Designing a minibinder against a Methanomassiliicoccus pyrophosphokinase

A charged aspartate sits in a loop of this target, between a cysteine-bearing helix and a stretch of exposed backbone. The target is 6-hydroxymethyl-7,8-dihydropterin pyrophosphokinase from Methanomassiliicoccus, possibly a single domain of it, and the binder is a two-helix protein of 65 residues. Every structure and binding outcome here comes from a model, and none has been measured.

Target sequence: MDFPEWEPYYDRIVSELRLSVQDDEASARRLLQLSKGKTICDPDCLQCLIGERVTVLGDGPNLESDLRRHAPQGTVLAADGATSKLMHEVGMVPDVIVTDLDGEVEDQICANAQGSVAVILAHGDNLDRIERYVPWFSGMITPTTQSRPINGMFNFGGFTDGDRAVMLARHFGATRIDLIGFDMDNPRPKAGRNIDVKRQKLRIARELIWDLNPAGVDLRVLR

Starting binder: SRRLFLIHMELIQALMALRRADVYLEKVLKSSDEEDIEEFKEPFESETEEAIKVLEKVLEKIKEA

Backbone model:
Amino acid sequence: MDFPEWEPYYDRIVSELRLSVQDDEASARRLLQLSKGKTICDPDCLQCLIGERVTVLGDGPNLESDLRRHAPQGTVLAADGATSKLMHEVGMVPDVIVTDLDGEVEDQICANAQGSVAVILAHGDNLDRIERYVPWFSGMITPTTQSRPINGMFNFGGFTDGDRAVMLARHFGATRIDLIGFDMDNPRPKAGRNIDVKRQKLRIARELIWDLNPAGVDLRVLR
Amino acid sequence: SRRLFLIHMELIQALMALRRADVYLEKVLKSSDEEDIEEFKEPFESETEEAIKVLEKVLEKIKEA
């Protein structure tokens, strides 16, 4: 989704979750700075990697067992900590990591060194993680912002890593999207997280993944 | 050059498809369950066919360069 189409959704999310646009923009500027000298996978590069058939891995509680039963096929996009589970359970790295640097980042850095493109989001809450981890990504990265894109910063729509990965696949023309590790009713517990905010984020993700799914995109949950 | 970079990215796509195919073939070879063998044969064939298709296009583009 291009930013003009995404902007109303961004504005609503900012209002509902009381996010700081200023902090989002500060983090984006920092990610842009740290991206200097790195090899950038821009939209044409991403188009070469993202085919018509995509598997998106979400870091839901059943991800490991579902990966034992379902072979990921086509282009593999892994949301954040799903990268580690793919590596451990299946012995492969994803084609694309979609991450805000909030889990198992050392495995993401390792996968990136092995050829996974890291689509890294800057938002108001991850500036410290951007500063800590982005220097260690030695492979190709795609810098993205939660807010309005600037030169060298992209925005393909979406909010959580899982819905951003689905929207990324749709943006680049996927017509079949298989979801593994998506359990929107039973989220993986995280220490120190506000359950009301997490439920709000899950409602947003459900809207972006399913309600916004265009005609002609076959979206399937594999369990 | 930009063109060669994008050709390289397509080659990487084919390599990633072949790595998935190899994982699926290993599962076929290690399984004694006929339903599992049939389950992983199709993904193996699909990824292998896709990789071949992409590699043929890459080779054609290089010959034109």
């Amino acid at each position: 989704m291009d930013f003009p189409e995404w902007e109303p959704y961004y504005d609503r999310i900012v209002s509902e979750l009381r996010l700081s646009v200023q902090d989002d923009e500060a983090s984006a500027r920092r990610l842009l700075q740290l991206s200097k000298g790195k090899t950038i996978c821009d939209p044409d590069c991403l188009q070469c990697l993202i085919g018509e058939r995509v598997t998106v891995l979400g870091d839901g509680p059943n991800l490991e067992s579902d990966l034992r039963r379902h072979a990921p096929q086509g282009t593999v996009l892994a949301a954040d900590g799903a990268t580690s589970k793919l590596m451990h359970e299946v012995g492969m790295v994803p084609d694309v990591i979609v991450t805000d640097l909030d889990g198992e980042v050392e495995d993401q850095i390792c996968a990136n060194a092995q050829g996974s493109v890291a689509v890294i989001l800057a938002h108001g809450d991850n500036l410290d993680r951007i500063e800590r981890y982005v220097p260690w990504f030695s492979g190709m990265i795609t810098p993205t912002t939660q807010s309005r894109p600037i030169n060298g910063m992209f925005n393909f729509g979406g909010f959580t890593d899982g819905d951003r990965a689905v929207m990324l696949a749709r943006h680049f023309g996927a017509t079949r999207i298989d979801l593994i590790g998506f359990d929107m009713d039973n989220p993986r517990p995280k220490a120190g997280r506000n359950i009301d905010v997490k439920r709000q984020k899950l409602r947003i993700a459900r809207e972006l993944i399913w309600d916004l799914n265009p005609a002609g995109v076959d979206l399937r949950v594999l369990r | 050059s930009r063109r060669l970079f994008l050709i390289h990215m397509e080659l990487i796509q084919a390599l990633m498809a072949l790595r998935r195919a190899d994982v699926y073939l290993e599962k076929v070879l290690k399984s004694s369950d006929e339903e599992d063998i049939e389950e992983f044969k199709e993904p193996f064939e699909s990824e292998t066919e896709e990789a071949i298709k992409v590699l043929e296009k890459v080779l054609e583009k290089i010959k034109e360069a």

All mutations are in the binder. Each mutant is made from the running best, initially the starting design, and compared with it.

1. M16, in the binder's first helix, packs against the target's D95. What does M16->R do? Prediction: Computed binding goes down, and the model cannot place the mutant with confidence. Arginine might seem a natural partner for aspartate, but the binder's R20 already forms a salt bridge with D95, and a second positive charge may crowd that pair.

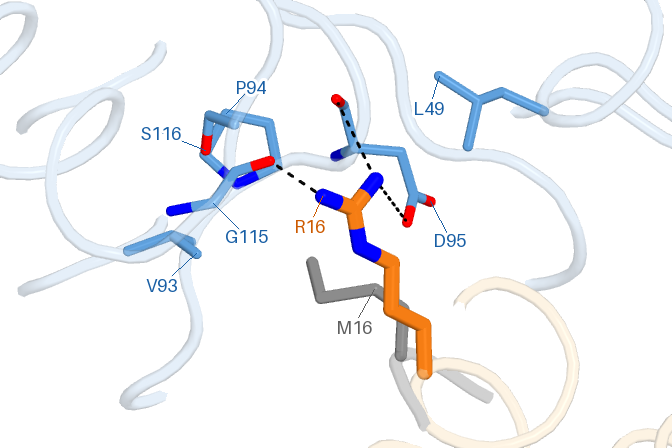
M16->R near the target's L49, V93 and D95, with the old side chain gray, the new one orange and target residues blue. Throughout, dashed lines are the polar contacts of just the one model drawn; the description keeps to bonds found in a majority of the models.

2. F5, early in the first helix, only grazes the target's I40, C45 and M140. What follows from adding a hydroxyl with F5->Y? Prediction: The predicted effect is strongly negative, with no reliable bound arrangement. Such light contacts do not explain so large a drop.

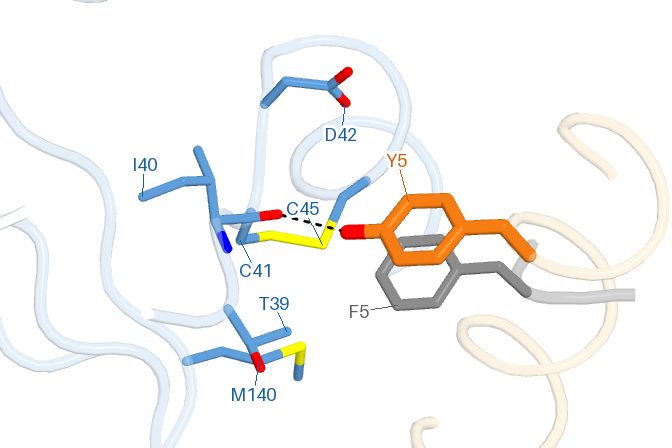
F5->Y near the target's I40, C45 and M140.

3. In the first helix, L6 rests on the target's D44 and C48, and V23 on its V90 and M92. How does the larger pair L6->W and V23->L fare? Prediction: The mutant is predicted to bind far worse, and its placement is uncertain. Either side chain may fit poorly, but their effects cannot be separated.

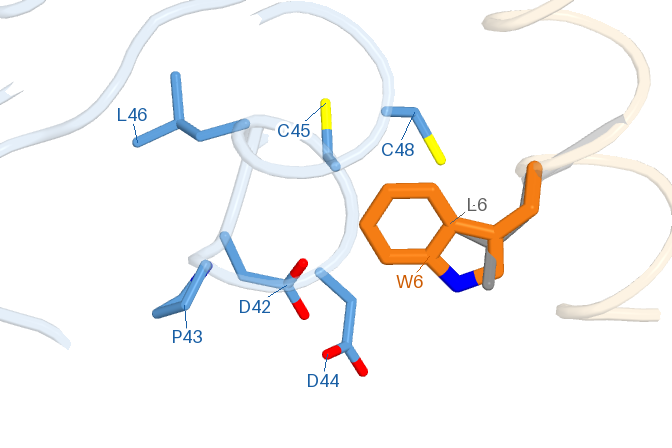
L6->W near the target's D44, C45 and C48, with the mutant laid onto the earlier design's pose.

4. What happens with L6->H alone, at the leucine lying against the target's D44 and C48? Prediction: Predicted affinity is much lower, and no dependable pose emerges. Histidine is more polar than leucine and may be a poor cover for the nonpolar cysteine side chain.

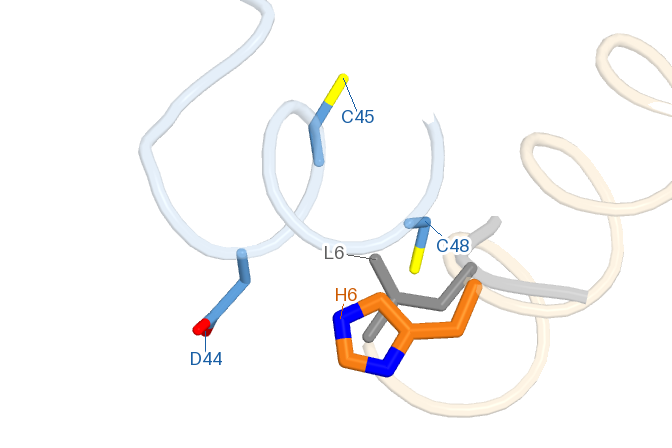
L6->H beside the target's D44, C45 and C48.

5. V23 packs against the target's V90 and M92. What is the effect of V23->S? Prediction: The mutation is predicted to be very harmful, leaving the binding arrangement unresolved. Small, polar serine probably cannot replace valine's fit against these hydrophobic neighbors.

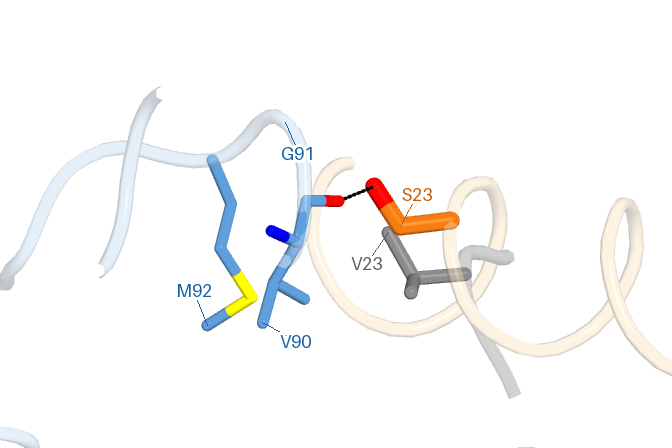
V23->S beside the target's V90, G91 and M92.

6. E42, in the second helix, just brushes the target's Q73. How does E42->L compare? Prediction: Computed binding goes down sharply, and the model finds no convincing placement. Leucine cannot hydrogen-bond to glutamine through its side chain, though the faint original contact hardly accounts for the size of the loss.

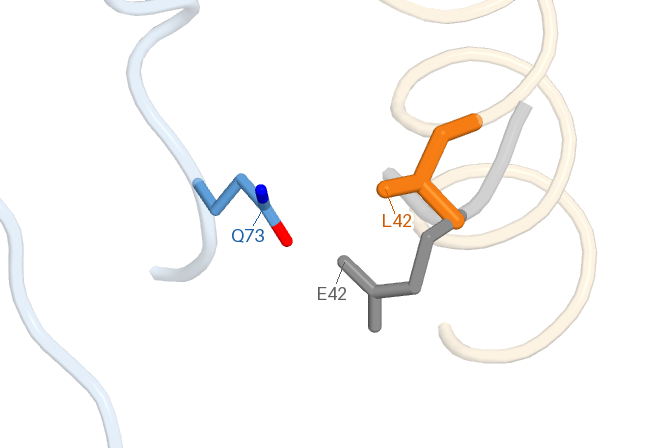
E42->L near the target's Q73.

7. E47, also in the second helix, hydrogen-bonds to the backbone of the target's G74. What does reversing its charge with E47->R do? Prediction: The mutant is predicted to bind much worse, with no trustworthy pose. Glutamate can accept a hydrogen bond from a backbone NH, whereas arginine's side chain is a donor, so this link is probably lost.

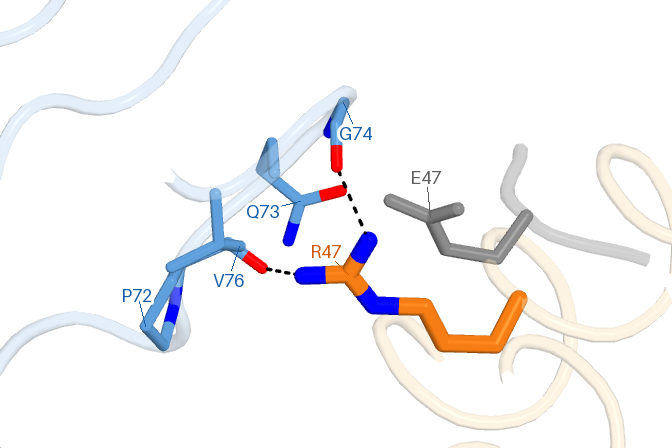
E47->R near the target's P72, Q73 and G74.

8. F5 lies lightly against the target's I40, C45 and M140. What if its ring gives way to a branched chain, F5->L? Prediction: Predicted affinity is lower, and the pose is again uncertain. The sparse contacts offer no clear reason.

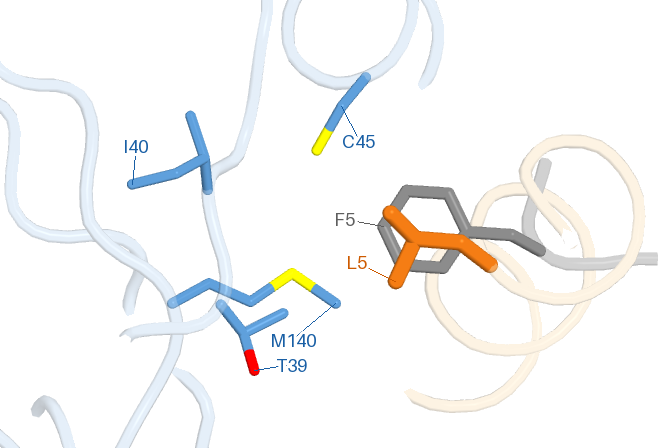
F5->L near the target's I40, C45 and M140.

9. S31, in the binder's connecting loop, makes no lasting contact with the target, while F40 in the second helix packs on the target's A71. What do S31->T and F40->Y do together? Prediction: The pair is predicted to be helpful, and this mutant becomes the running best. T31 stays clear of the target and Y40 still packs on A71. The contacts neither explain the gain nor show which mutation supplies it.

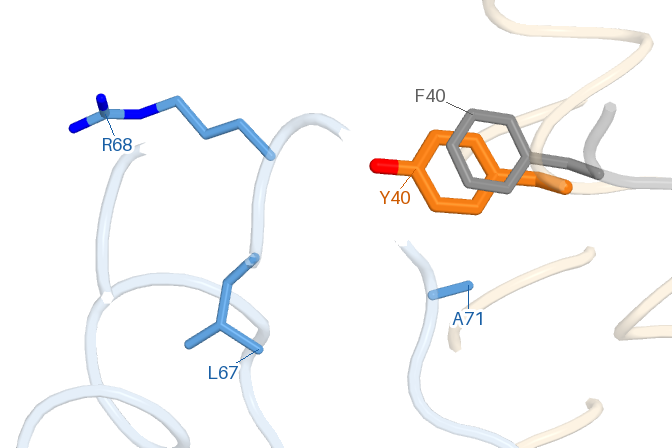
F40->Y near the target's L67, R68 and A71.

10. E39, in the second helix, skims the target's R69, H70 and A71. How does E39->Y fare? Prediction: Computed binding goes up, and the mutation is carried forward. Y39 hydrogen-bonds to the backbone of all these residues and packs against R69 and H70. Tyrosine likely suits this turn because it combines a packing surface with a hydroxyl that can reach the backbone. Elsewhere, the binder's Q13 gains packing on the target's L49, and K27 packs on V90 and bonds to its backbone. The binder's F5 loosens from the target's C45 and M140, and M16 from V93.

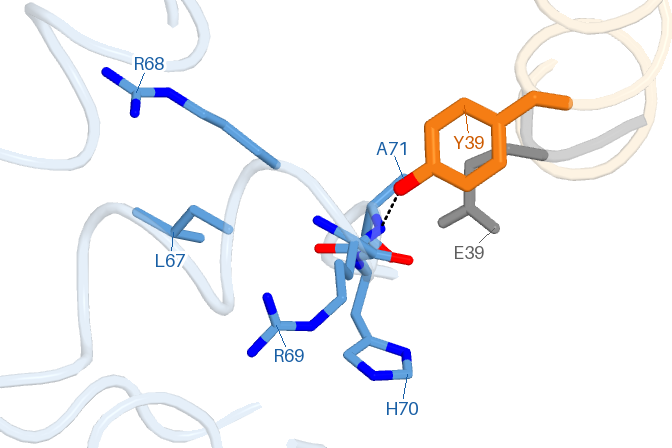
E39->Y beside the target's R69, H70 and A71.

11. In the running best, R19 of the first helix hydrogen-bonds to the backbone and side chain of the target's Q114, and E42 now bonds to its Q73. What comes of R19->V with E42->D? Prediction: The predicted effect is strongly negative. Neither new residue keeps a steady contact, and the binder's M9 replaces I12 against the target's L49. Valine has no polar group and aspartate may be too short, but the loss cannot be assigned to either alone.

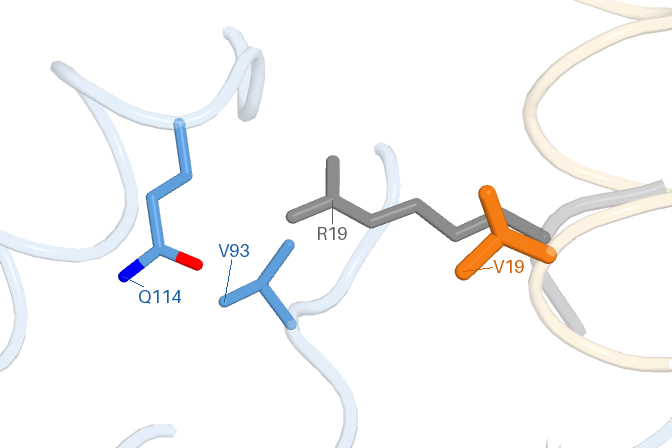
R19->V near the target's V93 and Q114.

12. L6 packs on the target's D44 and C48, and E10, a turn along the helix, on C48. What do L6->F and E10->F bring? Prediction: The pair is predicted to be harmless but no improvement, so the running best stands. Both rings keep the old partners. The binder's F5 gains packing on the target's D44 and C45, while R2 loses its salt bridge to the target's D42 and M9 leaves M140. These shifts may offset one another.

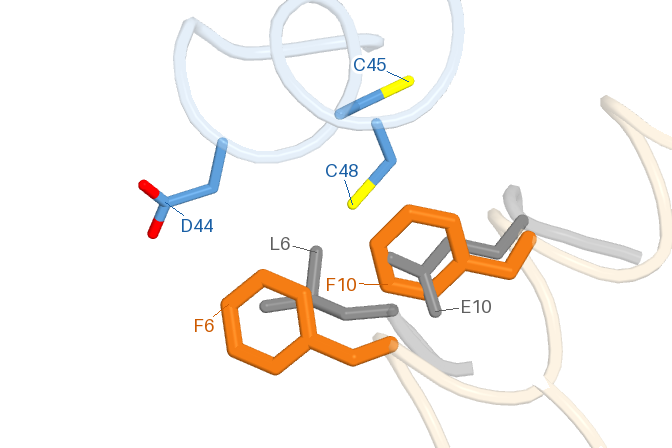
L6->F and E10->F beside the target's D44, C45 and C48.

13. With T31, Y39 and Y40 in place, F5 has only a glancing contact with the target's C45. What does F5->Y do in this setting? Prediction: Predicted affinity is higher, making this the running best. Y5 only grazes the target's I40 and C45, which does little to explain the gain. The same mutation was strongly unfavorable in mutant 2, so its effect appears to depend on the rest of the binder.

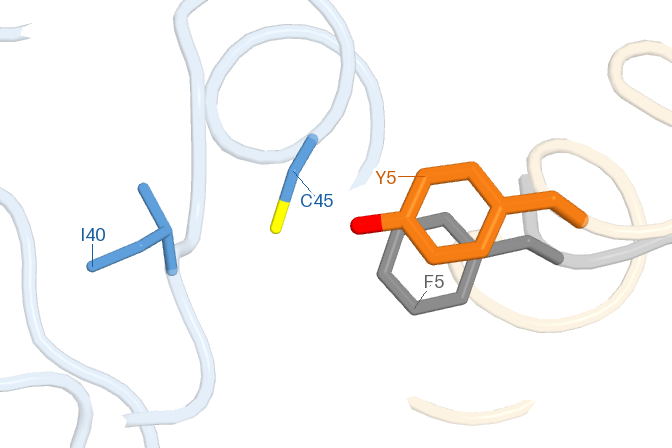
F5->Y near the target's I40 and C45.

14. E47 still hydrogen-bonds to the backbone of the target's G74. How does the shorter, neutral E47->N compare? Prediction: The mutant is predicted to bind worse. N47 has no stable target contact, and the binder's R20 and P43 stop packing on the target's G74 and Q73, respectively. Together with E47->R, this suggests that the position needs an acceptor with glutamate's reach, and perhaps its charge.

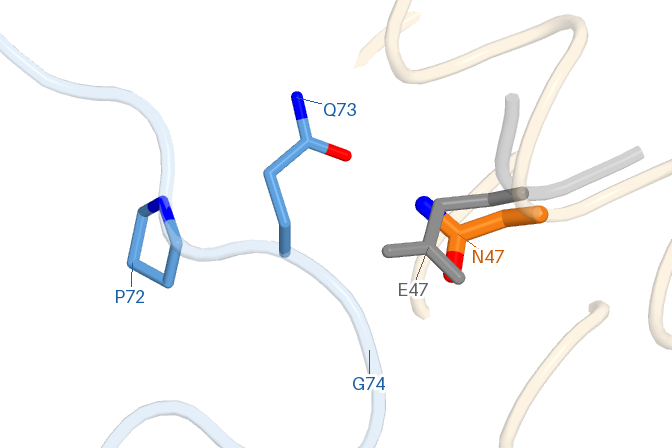
E47->N near the target's P72, Q73 and G74.

15. H8, in the first helix, has no persistent target contact, and P43, in the second, packs on the target's A71 and Q73. What do H8->Q and P43->L do? Prediction: Computed binding goes down steeply. Q8 remains out of contact, and L43 keeps Q73 but loses A71. The binder's Y5 gains a hydrogen bond to the backbone of the target's I40, but R20 stops packing on G74 and K27 lets go of V90. Replacing compact proline may shift the binder, although neither mutation is tested alone.

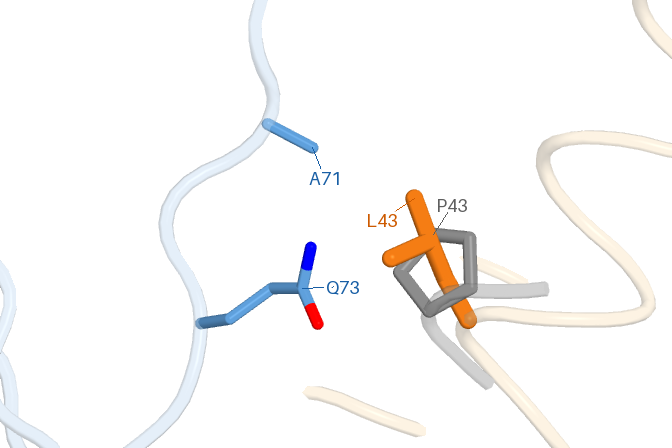
P43->L beside the target's A71 and Q73.

The best design overall is mutant 13, carrying F5->Y, S31->T, E39->Y and F40->Y. It is predicted to bind far better than the start, with a confidently modelled interface.

Final binder: SRRLYLIHMELIQALMALRRADVYLEKVLKTSDEEDIEYYKEPFESETEEAIKVLEKVLEKIKEA

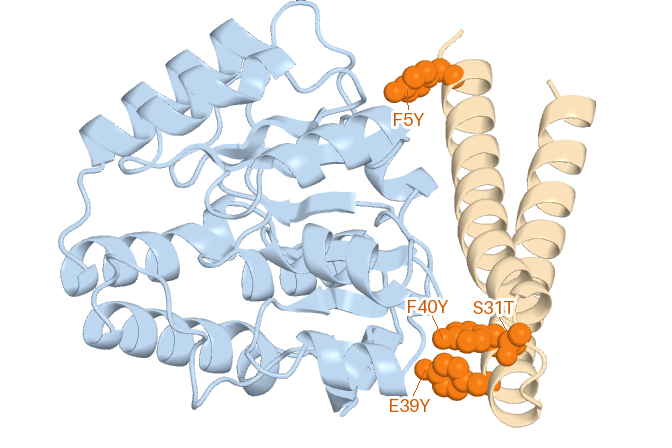
The final complex, with the target pale blue, the binder pale orange and side chains that differ from the start as orange spheres.

What does this target want? Along the binder's first helix, the predictions favor nonpolar cover: L6 and M9 over the target's cysteines, I12 and M16 on its L49, and V23 on its M92. The best design frames this packing with polar links, from R2 to the target's D42 and D44, R19 to Q114, R20 to D95 and G74, and K27 to V90. Most of these positions are never varied alone.

Around the target's R69 to G74, the predictions favor side chains that reach the backbone, notably tyrosine at binder position 39 and glutamate at 47. The binder's Y24 and P43 pack here too, and E42 and S46 bond to the target's Q73. Tyrosine at binder position 5 is favored only after the other retained mutations.

The predictions argue against arginine at binder position 16, histidine at 6, serine at 23, leucine at 5 or 42, and arginine or asparagine at 47. They also disfavor the pairs L6->W with V23->L, R19->V with E42->D, and H8->Q with P43->L.